The target is bacterial acetolactate synthase.

Target sequence: MTEADPIAVPSGQAVTLIDTIWNEPGPAGLTFRFRFLTPGIAAGGGVDYDTAFADMVALCESYVLPRVAEVVPPPVQVIVSLSDRPVPFGEADPDATQYFEAFSIRDGHCIWEAF

Starting binder sequence: QKFNKEEREEFQDIKREIAKTLKRAEKKKGLTKTEVRKLRSKFMQMLEENPNNFKKQKDIVIKELKKLQ

In silico complex, binder last:
Amino acid sequence: MTEADPIAVPSGQAVTLIDTIWNEPGPAGLTFRFRFLTPGIAAGGGVDYDTAFADMVALCESYVLPRVAEVVPPPVQVIVSLSDRPVPFGEADPDATQYFEAFSIRDGHCIWEAF
Amino acid sequence: QKFNKEEREEFQDIKREIAKTLKRAEKKKGLTKTEVRKLRSKFMQMLEENPNNFKKQKDIVIKELKKLQ
């Protein structure tokens, strides 16, 4: 059982880290994935997508950036994902609510990958 | 490597198709910006988080995009 540290986000919802994936590149290249448990995004949980999006941006800036700053080579993107329940990487769970955003890192900031 | 040149090009192509289809759906089918962002997130997750099944996931995304057209 992994103990979770409290992680602050703008919405105030509960956030814990499920895991970090360092060794699975994406189709864009070297990709680090930070996967968070956020029960509040479930239906009826009070955190809608727009609120969760702001939380994901904040997680990239405040949680992800400090933890990838020392990694060489730097990734071409980082992924922040939220899930209302633990879902193993690479698996689908139709009962889970999951949100996902990719960012590039530029000049020490997370840049949202709009396309 | 895990993604060859063809797959990287296919990824860029499907990204453009997602953007085009969702922009059109927002304008023509009344999807909100939030609904567009959620669908984009879902499709991108399917492509970014299934490295062993990229082409299969791409085909599923294409099928879903056709439903929005």

All structures and binding effects described here come from computational prediction, not from laboratory measurement.

The first candidate makes Q45→F in the binder's helix 2, where the glutamine rests against target F100. The prediction flags it as possibly making no difference to affinity. The phenylalanine keeps that contact and adds target Q98, but the extra surface apparently earns little. The starting design remains the incumbent, the best so far.

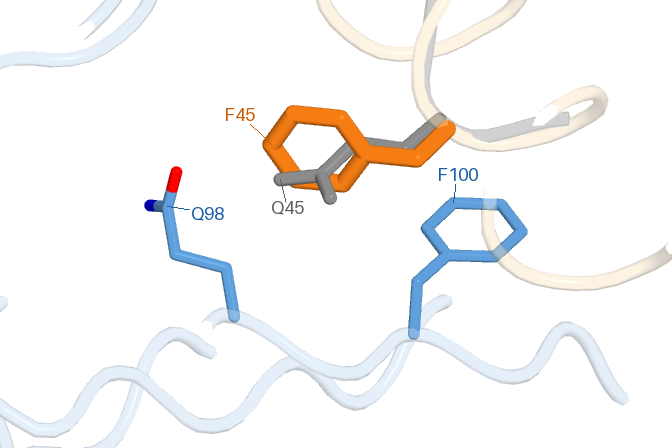
Binder Q45→F beside target Q98 and F100, with the old side chain gray, the new one orange and target residues blue. Dashes in these pictures mark polar contacts in a single prediction; the description keeps to bonds found in a majority of the models.

Next comes E49→D, shortening a helix 2 side chain that lies against target F89 and F100. In the model, this substitution seems favorable to binding. The aspartate keeps both contacts and forms a salt bridge with target R33, perhaps because the shorter chain positions its charge better. This candidate becomes the incumbent.

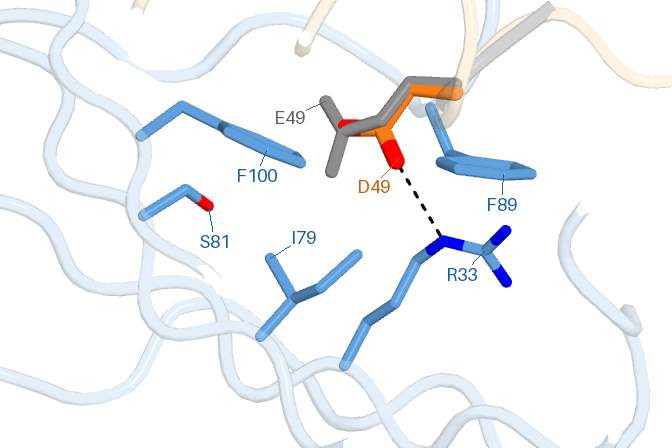
Binder E49→D with target R33, I79, S81, F89 and F100.

M44→F puts a ring in helix 2 where methionine touches target F100 and F115. The predicted effect on binding is unfavorable. Both contacts persist, while binder F11 gains target A28 and binder R40 gains target W112. A flexible methionine may fit between the target's rings better than a rigid phenylalanine, and M44 stays.

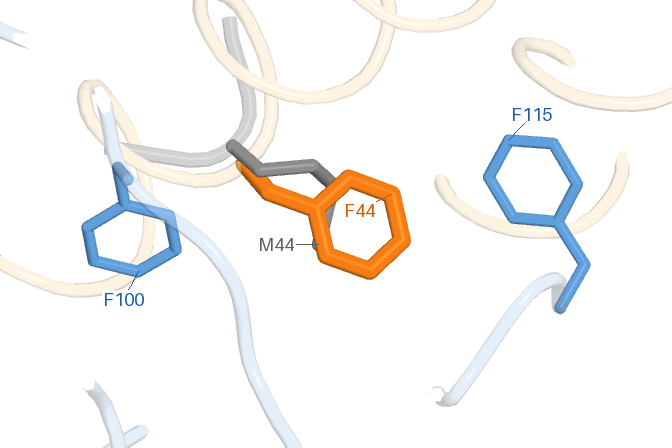
Binder M44→F with target F100 and F115.

One candidate pairs I18→V in helix 1 with T34→H in helix 2. The isoleucine contacts target F115; the threonine touches target Y49 and D50, hydrogen bonding to the latter. After these substitutions, the binder is expected to bind more loosely. Valine hardly reaches F115, and histidine keeps only Y49. Either loss could be responsible, and neither substitution is kept.

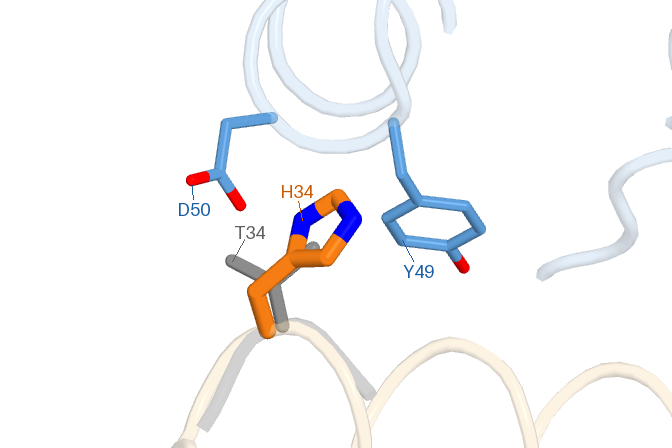
Binder T34→H with target Y49 and D50.

R37→H replaces a helix 2 arginine that leans on target Y49. When it is modeled, the complex is about as stable as before. Histidine still meets Y49, which suggests that either side chain can supply this contact, and binder R8 gains a hydrogen bond to the backbone of target P27. The incumbent is unchanged.

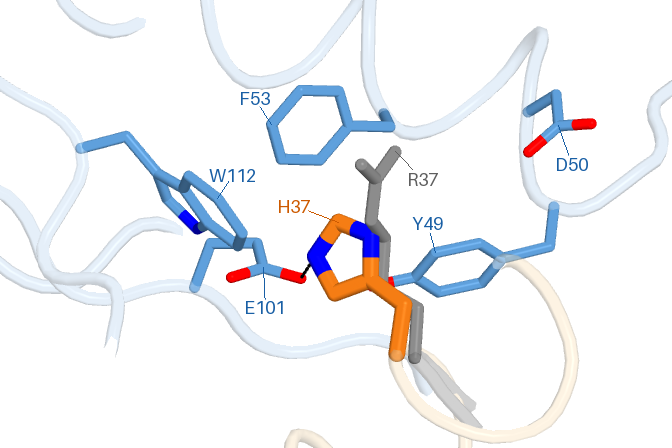
Binder R37→H with target Y49, D50, F53, E101 and W112.

F11→I removes a helix 1 ring that sits against target P27. The prediction flags a possible large loss of affinity. Isoleucine still touches P27, and binder R8 and R40 gain contacts, but binder E48 loses target I79 and F100, and binder P51 loses target F89. Aromatic rings stack well on proline, and this one may steady the wider interface. F11 is retained.

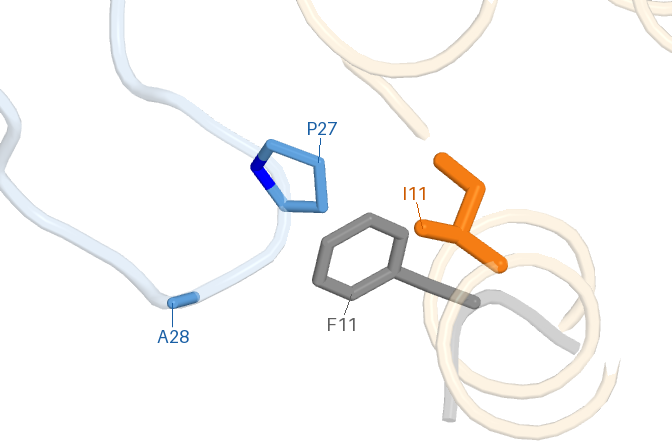
Binder F11→I with target P27 and A28.

E48→P alters a helix 2 glutamate that touches target P27, I79 and F100, hydrogen bonds to target Q77, and uses its backbone to bond to target R33. Placed in the incumbent, it seems strongly unfavorable to predicted binding. No reliable bound arrangement emerges. Proline lacks a backbone NH and probably distorts the helix, besides removing the glutamate's interactions. It is discarded.

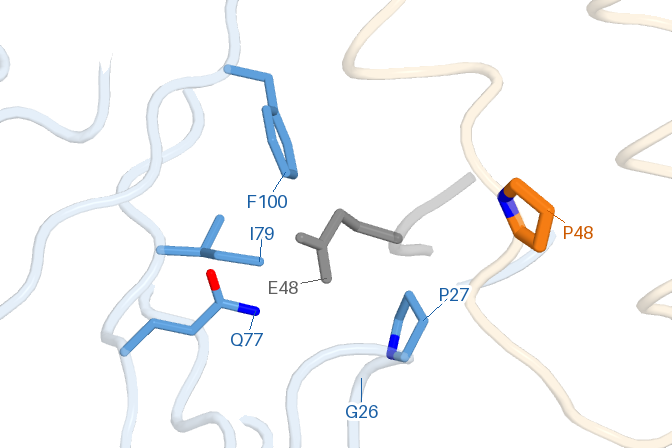
Binder E48→P laid onto the earlier design's pose, with target G26, P27, Q77, I79 and F100.

F3→V and L47→M arrive together. Binder F3, in the opening loop, lies along target P25, G26 and P27, while L47 in helix 2 only grazes P27. The computed verdict on the pair is unfavorable. Valine finds no consistent contact, and methionine is as peripheral as leucine was. Losing the ring is the likelier cause, though it is not tested alone. Both are dropped.

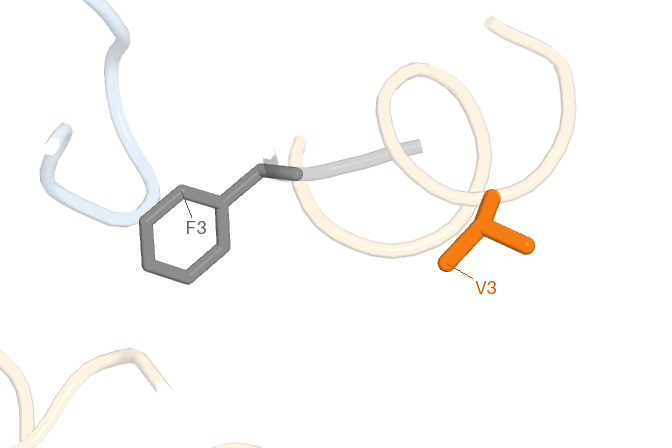
Binder F3→V, with the old binder laid onto the new pose and no target residue close enough to draw.

R8→N changes a helix 1 arginine that just brushes target P27. After this substitution, the binder is predicted to hold less tightly. Yet the asparagine hydrogen bonds to the backbone of P27, and binder F11 gains target A28. The contacts do not explain the result, and R8 stays.

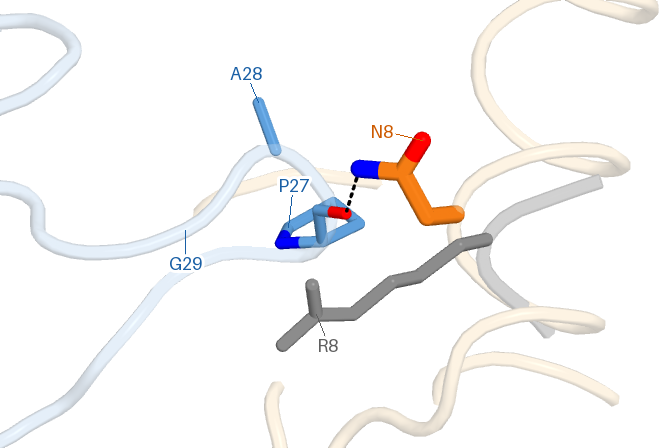
Binder R8→N with target P27, A28 and G29.

K38→W swaps out a helix 2 lysine lying against target Y49. When it is modeled, the complex is destabilized. Tryptophan keeps Y49 and adds target Y99, while binder R37 gains target W112. Lysine's charge or flexibility may matter more here than added contact area, and the incumbent stands.

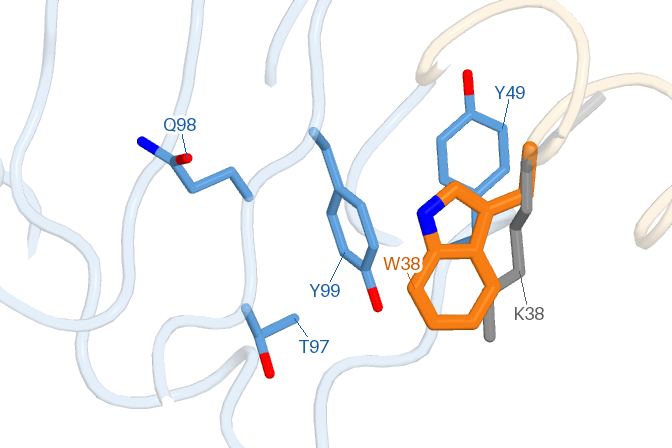
Binder K38→W with target Y49, T97, Q98 and Y99.

D49→L replaces the binder aspartate that pairs with target R33 and touches target F89 and F100. The prediction flags a possible steep drop in affinity. Leucine lies instead against target G90, E91 and A92, and binder E48 loses its backbone hydrogen bond to R33. New contacts from binder F11 and R37 apparently cannot replace the polar links to that arginine. D49 is kept.

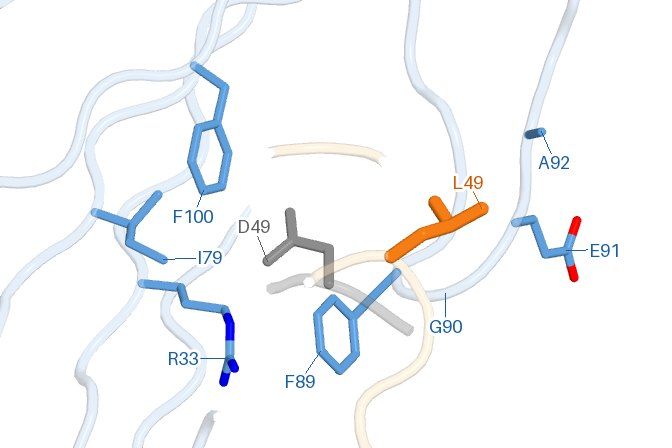
Binder D49→L with target R33, F89, G90, E91, A92 and F100.

Another candidate combines F3→Y, at the loop position covering target P25, G26 and P27, with R40→N, where helix 2 meets target F115. In the incumbent, the pair seems favorable to modeled binding. Tyrosine keeps G26 and P27, and asparagine keeps F115. Binder L22 and V36 now reach F115 too, and binder R37 reaches target W112. A smaller residue at binder position 40 may let F115 settle closer, but neither substitution can be credited alone. Both enter the new incumbent.

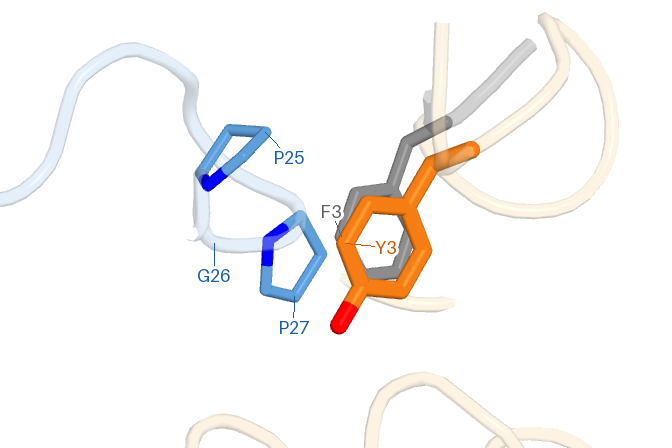
Binder F3→Y with target P25, G26 and P27.

S41→I enlarges a helix 2 serine that touches target Y49 and hydrogen bonds to the backbone of target F100. The predicted effect on binding is very unfavorable. The binder adopts a different pose, with the isoleucine against target E24, F89 and G90. A branched side chain with no hydroxyl probably neither fits the original site nor satisfies its backbone partner. S41 remains.

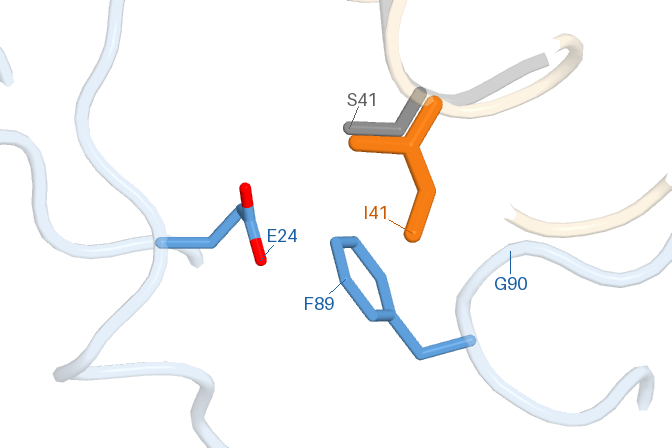
Binder S41→I, with the old binder laid onto the new pose, beside target E24, F89 and G90.

K38→L exchanges the binder lysine beside target Y49 for leucine. After this substitution, the binder is expected to bind far more loosely. It cannot be placed on the target with confidence, so there are no new contacts to interpret. Together with the tryptophan result, this suggests that a hydrophobic side chain is no substitute for the lysine, which stays.

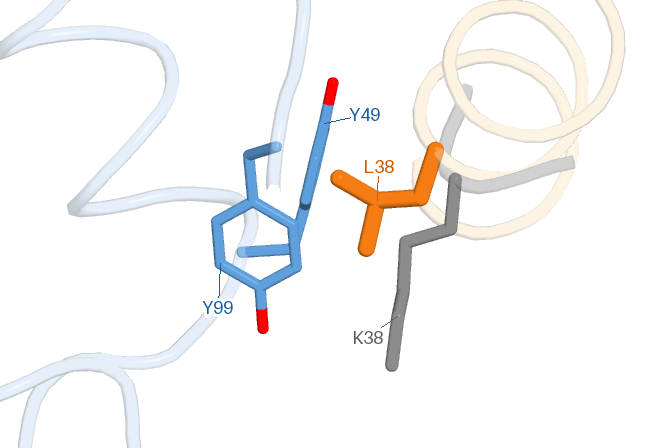
Binder K38→L laid onto the earlier design's pose, with target Y49 and Y99.

F11→L puts leucine where the helix 1 phenylalanine meets target P27. When it is modeled, the complex is greatly destabilized. Leucine makes no lasting contact with the target, and binder F54 also loses P27. As with isoleucine, hydrophobicity without a flat ring seems insufficient, and the incumbent holds.

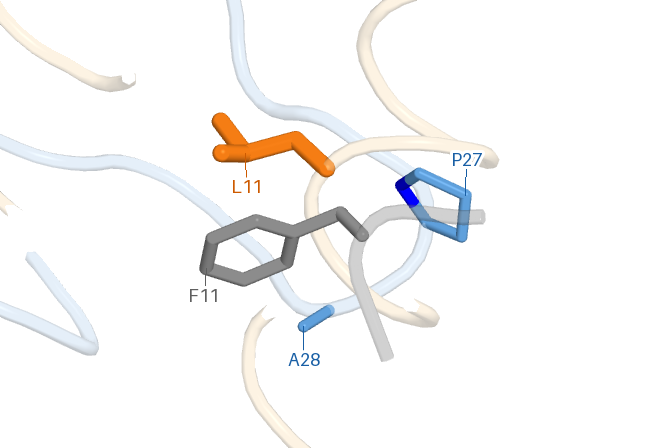
Binder F11→L with target P27 and A28.

F11→W places tryptophan at that same binder position against target P27. The prediction flags a possible gain in affinity. The larger ring spans target P27 and F115, and the pose shifts: binder K15 and I18 take up contact with F115 as binder A19, L22 and K23 release it. The backbone of binder R37 also gains a hydrogen bond to target Y49. Keeping an aromatic face on the proline while reaching farther plausibly explains the gain, and W11 is carried forward.

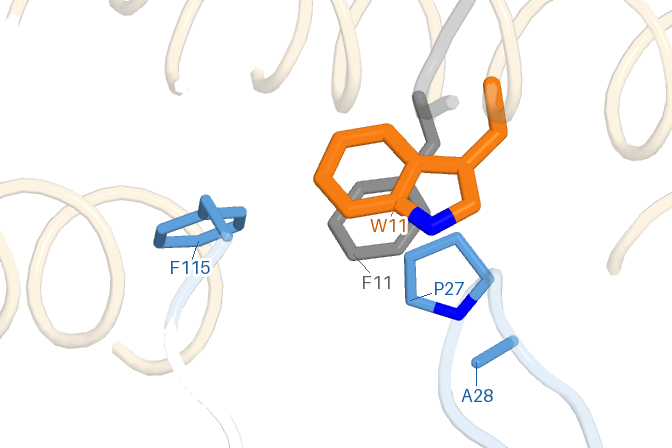
Binder F11→W with target P27, A28 and F115.

This incumbent is the best design overall, carrying F3→Y, F11→W, R40→N and E49→D. It is predicted to bind far better than the starting design, with a confidently modeled interface.

Final binder sequence: QKYNKEEREEWQDIKREIAKTLKRAEKKKGLTKTEVRKLNSKFMQMLEDNPNNFKKQKDIVIKELKKLQ

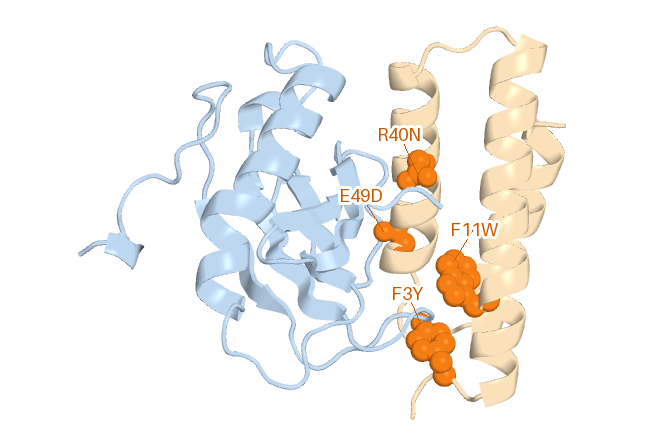
The final complex, with the target pale blue, the binder pale orange and side chains that differ from the start as orange spheres.

The predictions favor a binder that covers the target's loop around P27 with aromatic rings, as tyrosine does at binder position 3 and tryptophan at 11. In the best design, target F115 is surrounded by binder W11, K15, I18, F43, M44 and L47, while binder N40 hydrogen bonds to its backbone.

Along helix 2, the predictions favor a small hydrogen-bonding serine at 41 for the backbone of target F100, a flexible methionine at 44, and lysine at 38 beside target Y49. Binder T34 and R37 supply polar partners for target D50, although histidine is tolerated at 37. Acidic residues suit binder positions 48 and 49 near target R33; in the final model E48 holds that salt bridge, while D49 touches target A92.

The predictions argue against aliphatic replacements for the ring at binder position 11, proline at 48, and hydrophobic replacements at 38, 41 or 49, even when these make new contacts.